# Fitting a nanobody to a DUF4276 family protein

The surface this nanobody covers combines helices, strands and loops, with exposed aromatic side chains among charged ones. It belongs to a DUF4276 family protein from Alphaproteobacteria. All structures and binding effects here are computed, and however believable they look, none has been measured.

Target: MSIRLAVSVEGQTEERFVKVVLAPHLAGFRIWATPVIVATSRSAAGTKAKGGGINLDRVVGELRRLRFDYRDGFVTSLYDFYGFRDRQPGEDVAALELRIAQRLGSPPNLIPYVQLHEFEGLLLSDPAMVAAYFKAPALETLVASAVARAGSPERVNDGPNTAPSKRLEEWTREHAPPLLRYTARTKLLHAPQFADHLKLPVIRAACARFDDWVSRLERLRR

Starting nanobody: QVQLVESGGGLAKPGGSLRLSCVATGTDISSDVLGWYRQAPGKDRELVAEISDMGYAYYADSVKGRFTISRDDAKNAVYLQMSDLKSEDTAVYYCNIQSFYVDVSGSGTQRYWGQGTRVTVSS

The predicted pose of the binder on its target:
């Protein structure tokens, strides 16, 4: 019997990654992964504050709905730790995942996963690919150095000036052709291209938490 | 009522090709997992290939690289392109639909089967 897997994601970048990278991989295990973008209440509320991020109540609400729809399957997530709005002081990524699970009664078919620190951190697994994609040879050394200082791509920081996305903005502004610069506005233009160039084995080799998550998904069939 | 009609079976030489088709009526397959199974004489029915509603495919080890499953949701159809045929591919091939449903009491799976189309590979 094949297994249905819902993957709750924050936005179009993560949705594309699931469609192009993760779901084709899991198909080899007869696990049918479907990305579902977290519903925004912006149109309903009309006055929702800026930021557009996720919080615990929205995630729990979405995962509860997906668990109903996928009662005969599994539900997982791919959320950014950096952008999660109601983290408690000192709360690490594992504690946040546990808090999400506990709000839903810790059901056996729920695997809450939060990416340390941002999805963009996964791109730092392949410095040569990043440099080639942005047509900016200097990025290979810059990415590799940032990863070496942090210890791994997943440890590249979540601060306002040190987050992976902010580093990509700065590096491409200085070294990439203007049309290839990474910005909040061009992120959606870049996302399909990243998904086409990402190599799952390379990411898994560099990102231990991400690799553990994928391994857990592979074993859903037991 | 749901009906699945397979076609495209027949006699082939080793190394030859066949294309199996399955057209569904009485249901919309666009949200379903579609598959091909086969049963050789004296053997249990086995999975050959499956394709999700999003187009991701799984293949049994015995057919990887030789067979390709595809779907055409506009025609309500699923296909199996069989290449480099071998004598061990001789079997009756069955189309299968797995429909996932959700209602107020939960979720589940409904399976539908075709009558089968015979494929014979002989020198």
């Amino acid at each position: 019997m094949s297994i249905r897997l819902a993957v709750s994601v924050e936005g179009q970048t993560e949705e594309r990654f699931v469609k192009v990278v993760l779901a084709p991989h899991l198909a080899g295990f007869r696990i049918w992964a479907t990305p579902v973008i977290v519903a925004t209440s912006r149109s309903a509320a009309g006055t929702k504050a800026k930021g557009g991020g996720i919080n615990l109540d929205r995630v729990v609400g979405e995962l509860r709905r997906l668990r109903f729809d996928y009662r005969d399957g599994f539900v997982t997530s791919l959320y950014d730790f950096y952008g999660f709005r109601d983290r408690q002081p000192g709360e690490d990524v594992a504690a946040l995942e546990l808090r999400i699970a506990q709000r839903l009664g810790s059901p056996p078919n729920l695997i809450p996963y939060v990416q340390l620190h941002e999805f963009e951190g996964l791109l730092l697994s392949d410095p040569a690919m990043v440099a080639a994609y942005f047509k900016a040879p200097a990025l290979e050394t810059l990415v590799a150095s940032a990863v070496a200082r942090a210890g791994s791509p997943e440890r590249v920081n979540d601060g306002p000036n040190t987050a992976p996305s902010k580093r990509l903005e700065e590096w491409t502004r200085e070294h990439a052709p203007p049309l290839l610069r990474y910005t909040a506005r061009t992120k959606l233009l870049h996302a399909p291209q990243f998904a086409d160039h990402l190599k799952l084995p390379v990411i898994r080799a560099a990102c231990a938490r991400f690799d553990d998550w994928v391994s857990r998904l592979e074993r859903l069939r037991r | 009522q749901v009906q699945l009609v397979e076609s495209g079976g027949g006699l082939a030489k080793p190394g030859g090709s066949l294309r199996l088709s399955c057209v569904a009526t009485g249901t919309d397959i666009s949200s379903d997992v579609l598959g091909w199974y086969r049963q050789a004489p004296g053997k249990d029915r086995e999975l050959v290939a499956e394709i999700s509603d999003m187009g991701y495919a799984y293949y049994a080890d015995s057919v990887k690289g030789r067979f390709t499953i595809s779907r055409d949701d506009a025609k309500n159809a699923v296909y199996l392109q069989m290449s480099d045929l071998k004598s061990e591919d001789t079997a009756v091939y069955y189309c299968n639909i797995q429909s996932f449903y959700v209602d107020v009491s939960g979720s589940g799976t409904q399976r539908y089967w075709g009558q089968g189309t015979r494929v014979t590979v002989s020198s």

Residues are numbered sequentially along each chain, not by an antibody scheme. Each candidate is compared with the reference, the best design up to that point.

## The CDR3 loop

What does G106S do? The binder's Gly106 only grazes the target's Arg71.

Result: Predicted binding is stronger, and this candidate becomes the reference. Ser106 itself just brushes the target's Phe68 and Arg71, but nearby the binder's Ser107 gains a hydrogen bond to the Phe68 backbone, and the backbone of its Thr109 gains one to the target's Asp72. Serine is less flexible than glycine, so it may steady the loop in a shape that suits these bonds.

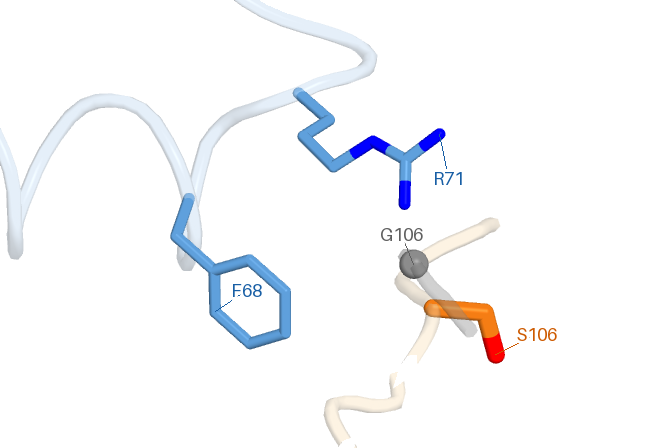
G106S near the target's Phe68 and Arg71, with the old side chain in gray, the new one in orange and target residues in blue. These views use one predicted model apiece and draw its polar contacts as dashes; the text follows the consensus of the predictions, so the two can differ.

## CDR2 beside the helix end

How does Y58L fare? The binder's Tyr58 lies against the target's Gly28, Arg30 and Trp32, where a helix gives way to a loop and a strand.

Result: The candidate ranks far lower. No reliable binding pose emerges. Leucine is hydrophobic, but probably cannot cover this patch as a flat ring does.

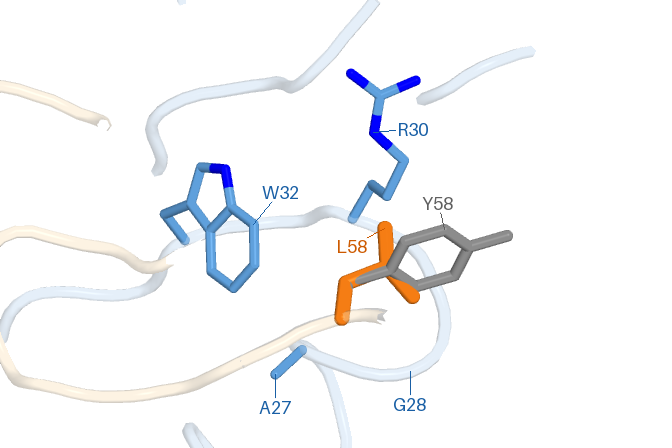
Y58L laid onto the reference pose, near the target's Gly28, Arg30 and Trp32.

What about Y58E? This puts an acid in place of the same ring, next to the target's Arg30.

Result: Predicted binding is much weaker, with no dependable placement for the nanobody. An opposite charge nearby is apparently no substitute for the ring's packing.

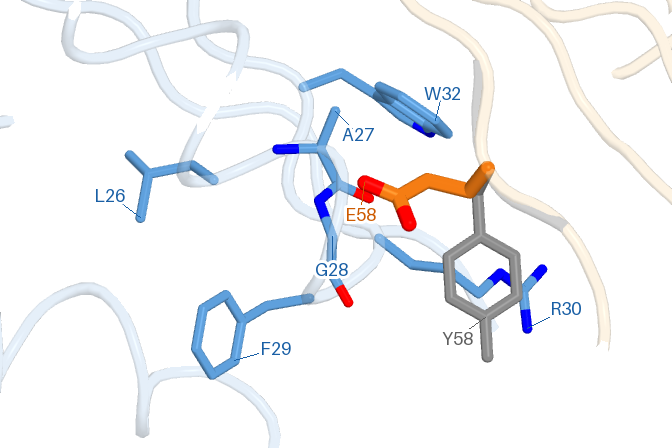
Y58E overlaid on the reference pose, beside the target's Gly28, Phe29, Arg30 and Trp32.

## CDR3 and the target's arginines

Does F100Y make a difference? The binder's Phe100 rests against Arg4, on a strand of the target.

Result: The ranking is about the same, so Phe100 stays. Tyrosine packs against Arg4 too, suggesting that the ring does the work and the hydroxyl adds little.

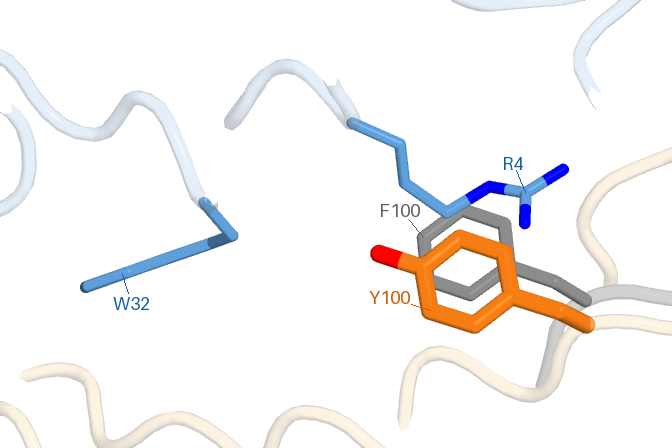
F100Y with the target's Arg4 and Trp32.

What follows from R111Q? The binder's Arg111 sits close to another positive charge, the target's Arg30.

Result: The substitution is predicted to improve binding and joins G106S in the reference. Gln111 has no consistent target contact in this model, while the binder's Glu50 gains a hydrogen bond to the target's Trp32. The likely benefit is relief from charge repulsion, which needs no new contact at the substituted position.

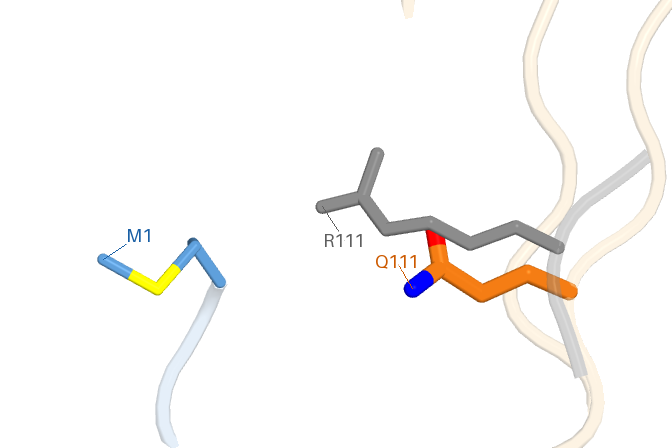
R111Q with the target's Met1.

## CDR2 along the helix

How does the interface respond to Y56I? The binder's Tyr56 hydrogen-bonds to the backbone of the target's Lys19 and packs against Ala23 and Pro24.

Result: It is predicted to be very harmful. The modelled pose becomes uncertain. Isoleucine lacks both the ring and the hydroxyl, so this candidate cannot tell us which loss matters more.

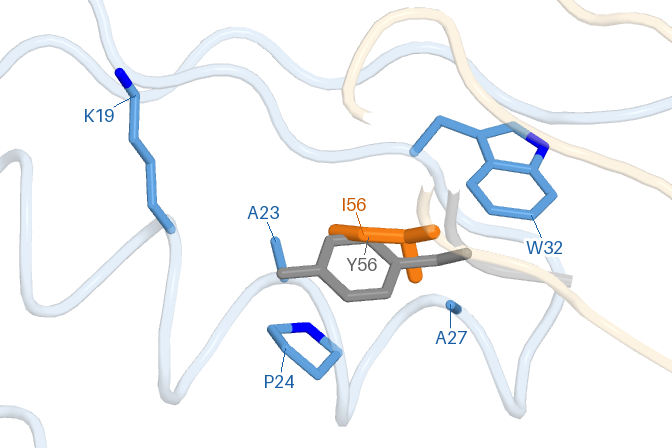
Y56I among the target's Lys19, Ala23, Pro24, Ala27 and Trp32.

## The edge and center of CDR3

What does an extra methyl group do in S105T? The binder's Ser105 makes only glancing contact with the target's Phe68 and Arg71.

Result: The change is predicted to be harmless but no real help, and the reference keeps serine. Thr105 skims Phe68 alone. With so little contact, either small polar residue seems to serve.

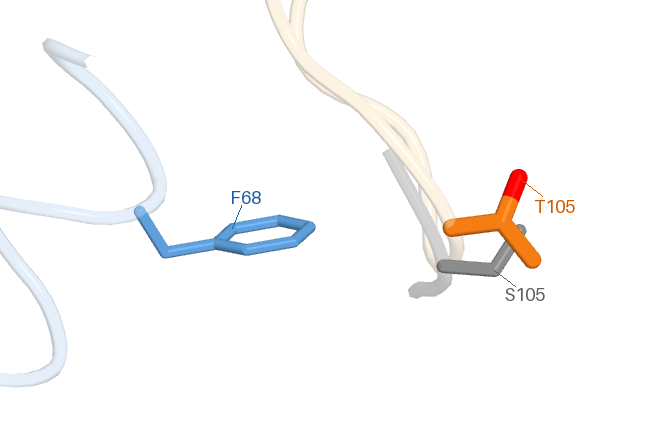
S105T beside the target's Phe68.

What happens with F100E? An acid replaces the binder's ring that lies against the target's Arg4.

Result: This candidate ranks far below the reference. No convincing complex is predicted. A salt bridge might seem possible, but the ring's packing is lost, and the target's nearby Asp69 and Asp72 may repel the new charge.

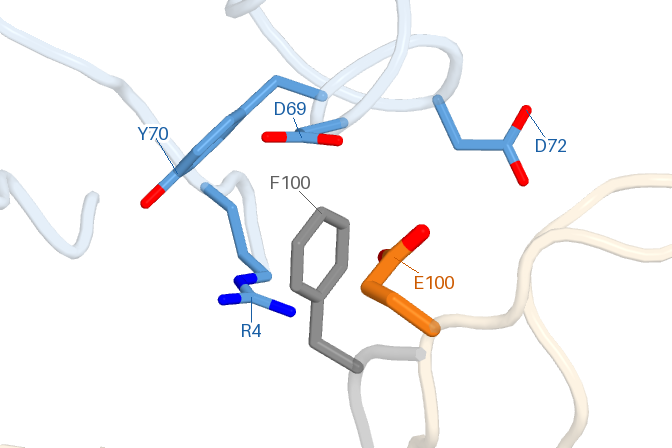
F100E near the target's Arg4, Asp69, Tyr70 and Asp72.

## CDR2 around Trp32 and Arg30

How does S52P compare? The binder's Ser52 sits against the target's Trp32.

Result: Proline is predicted to impair binding severely, leaving no trustworthy pose. It restricts the backbone and removes an amide hydrogen, which may distort CDR2 where it meets the tryptophan.

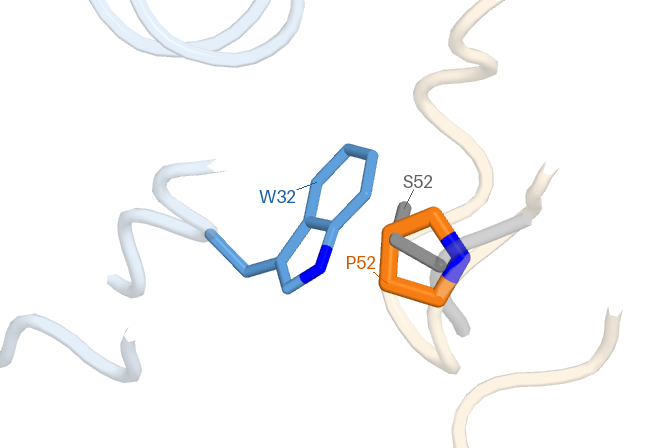
S52P next to the target's Trp32.

What is the effect of E50Q? The binder's Glu50 forms a salt bridge with the target's Arg30, and both packs against Trp32 and hydrogen-bonds to it.

Result: Predicted binding is far weaker. The nanobody has no well-defined position on the target. Glutamine keeps nearly the same shape without the charge, which points to the salt bridge as a key interaction.

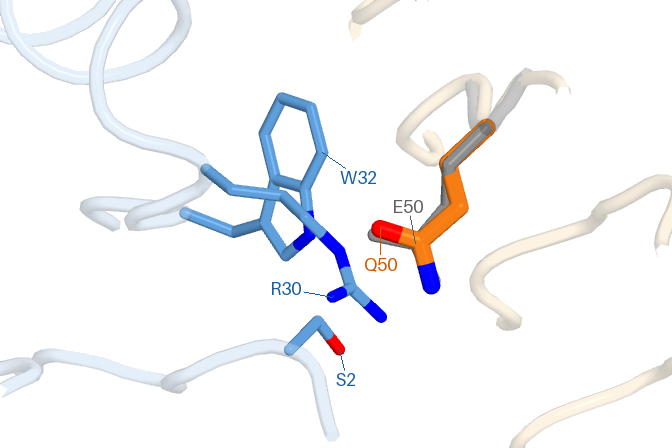
E50Q placed on the reference pose, with the target's Ser2, Arg30 and Trp32.

Where does Y58A rank? It trims the binder's Tyr58, which covers the target's Gly28, Arg30 and Trp32, to a methyl group.

Result: It ranks much lower, without a credible pose. Alanine is unlikely to clash, so the trouble at this position seems to be lost packing more than crowding.

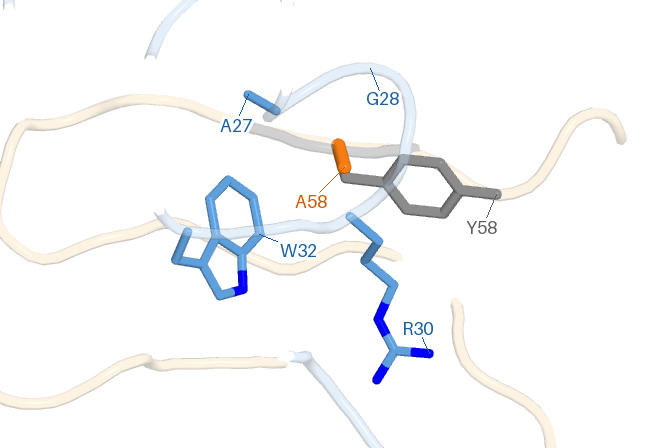
Y58A superimposed on the reference pose, near the target's Gly28, Arg30 and Trp32.

## CDR3 at the target's N-terminus

What does F100D bring? A shorter acid now replaces the binder's Phe100, the partner of the target's Arg4.

Result: It is predicted to be very harmful, and no pose can be trusted. Both acids fare badly where both aromatics are accepted, suggesting that this site prefers a broad, uncharged ring to an opposite charge.

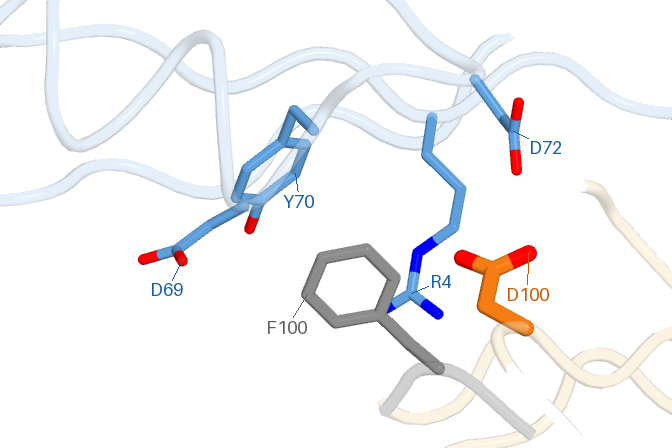
F100D with the target's Arg4, Asp69, Tyr70 and Asp72.

How about Q98G? The binder's Gln98 makes a hydrogen bond to the target's Ser2.

Result: Predicted binding is much weaker. The complex cannot be modelled with confidence. Glycine has no side chain to reach Ser2, and it may also loosen the base of CDR3.

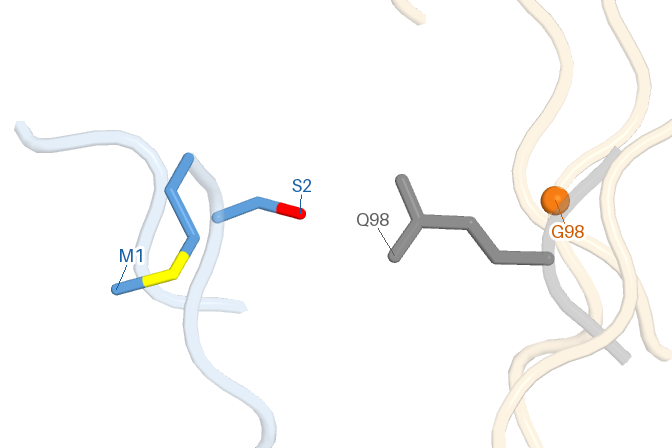
Q98G near the target's Met1 and Ser2.

And Q98P? Here a rigid residue replaces the same glutamine, with its bond to the target's Ser2.

Result: This candidate also ranks far lower and lacks a reliable pose. Neither glycine nor proline can make the side-chain hydrogen bond, a plausible common cause. Both also alter the backbone, so the bond may not be the whole explanation.

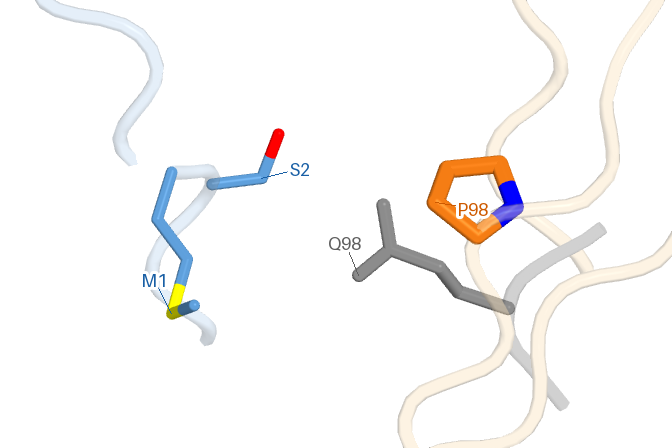
Q98P beside the target's Met1 and Ser2.

## The CDR2 face

What comes of S52N? The binder's small Ser52, in contact with the target's Trp32, becomes a somewhat larger amide.

Result: Predicted binding is much stronger, and the reference takes on Asn52. It still packs against Trp32, and the binder's Glu50 now also packs against the target's Arg30. Asparagine may fit the tryptophan more snugly without proline's backbone constraint, though these modest contact changes do not explain so large a gain.

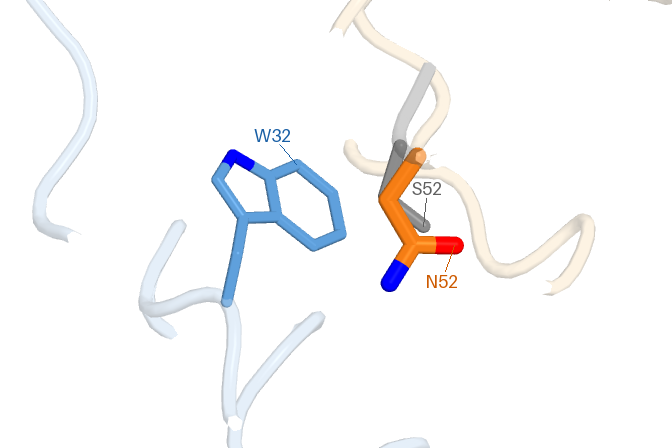
S52N against the target's Trp32.

How does Y58R perform? In the current reference, the binder's Tyr58 touches the target's Phe29 as well as Gly28, Arg30 and Trp32.

Result: The substitution is predicted to impair binding greatly. No dependable pose is found. Arginine has a flat tip, but it is flexible and brings positive charge near Arg30, so it is probably a poor stand-in for the ring.

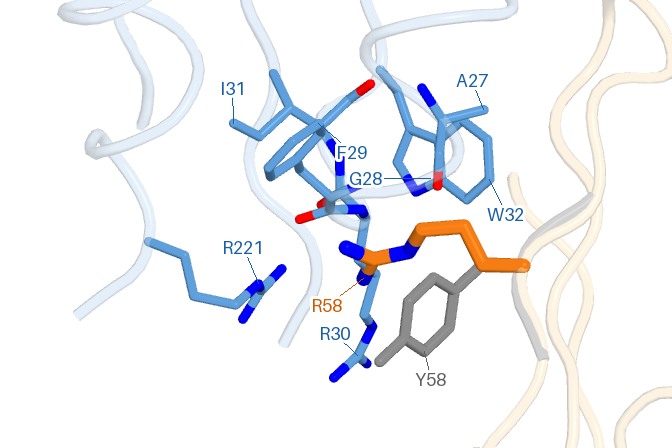
Y58R laid onto the reference pose, with target residues including Gly28, Phe29, Arg30 and Trp32.

What does Y58Q give? A neutral amide replaces the binder's ring over those same target residues.

Result: The candidate ranks far lower, its pose uncertain, and Tyr58 stays. Hydrophobic, acidic, small, basic and neutral polar replacements all do badly. The simplest inference is that the patch needs an aromatic ring, although no other aromatic is tested here.

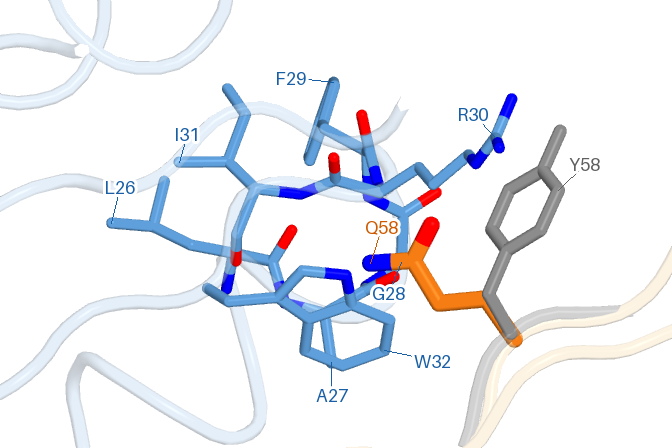
Y58Q overlaid on the reference pose, with target residues including Gly28, Phe29, Arg30 and Trp32.

## What this target wants from a binder

The best design carries G106S+R111Q+S52N. It ranks far higher than the starting nanobody, and its interface is predicted with confidence.

Final nanobody: QVQLVESGGGLAKPGGSLRLSCVATGTDISSDVLGWYRQAPGKDRELVAEINDMGYAYYADSVKGRFTISRDDAKNAVYLQMSDLKSEDTAVYYCNIQSFYVDVSSSGTQQYWGQGTRVTVSS

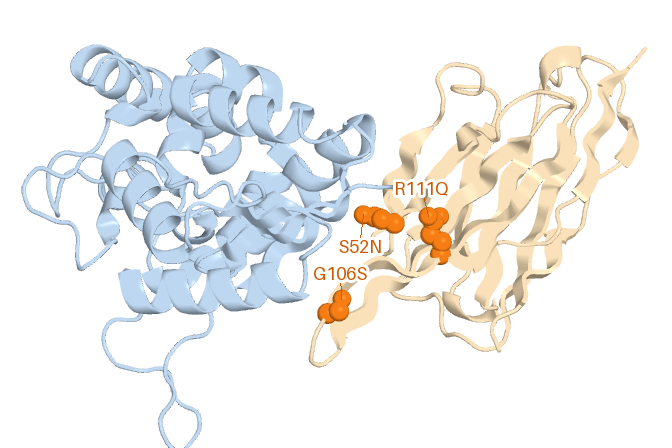
The final complex, with the target in pale blue, the binder in pale orange and the side chains that differ from the start as orange spheres.

The predictions favor a close fit around the target's Arg30 and Trp32. On the binder, that means a negative charge at Glu50, asparagine at position 52 and a ring at Tyr58, with Val33, Tyr37 and Leu47 adding contacts that no substitution tests. Beside them, the target's helix favors the binder's Tyr56, which offers both packing and a hydrogen bond to the Lys19 backbone.

In the binder's CDR3, the predictions favor Gln98 to bond with the target's Ser2, and phenylalanine or tyrosine at position 100 to cover its Arg4. Serine is preferred to glycine at 106, probably because it helps its neighbors reach the target's Phe68 and Asp72. Position 111 does better with neutral glutamine, which rests against the target's Met1 in the final model, while 105 accepts serine or threonine.

The predictions argue against trading the binder's interface rings for non-aromatic side chains, even acids that face an arginine. They also disfavor neutralizing Glu50, putting positive charge near the target's Arg30, and placing proline at binder position 52 or either proline or glycine at 98.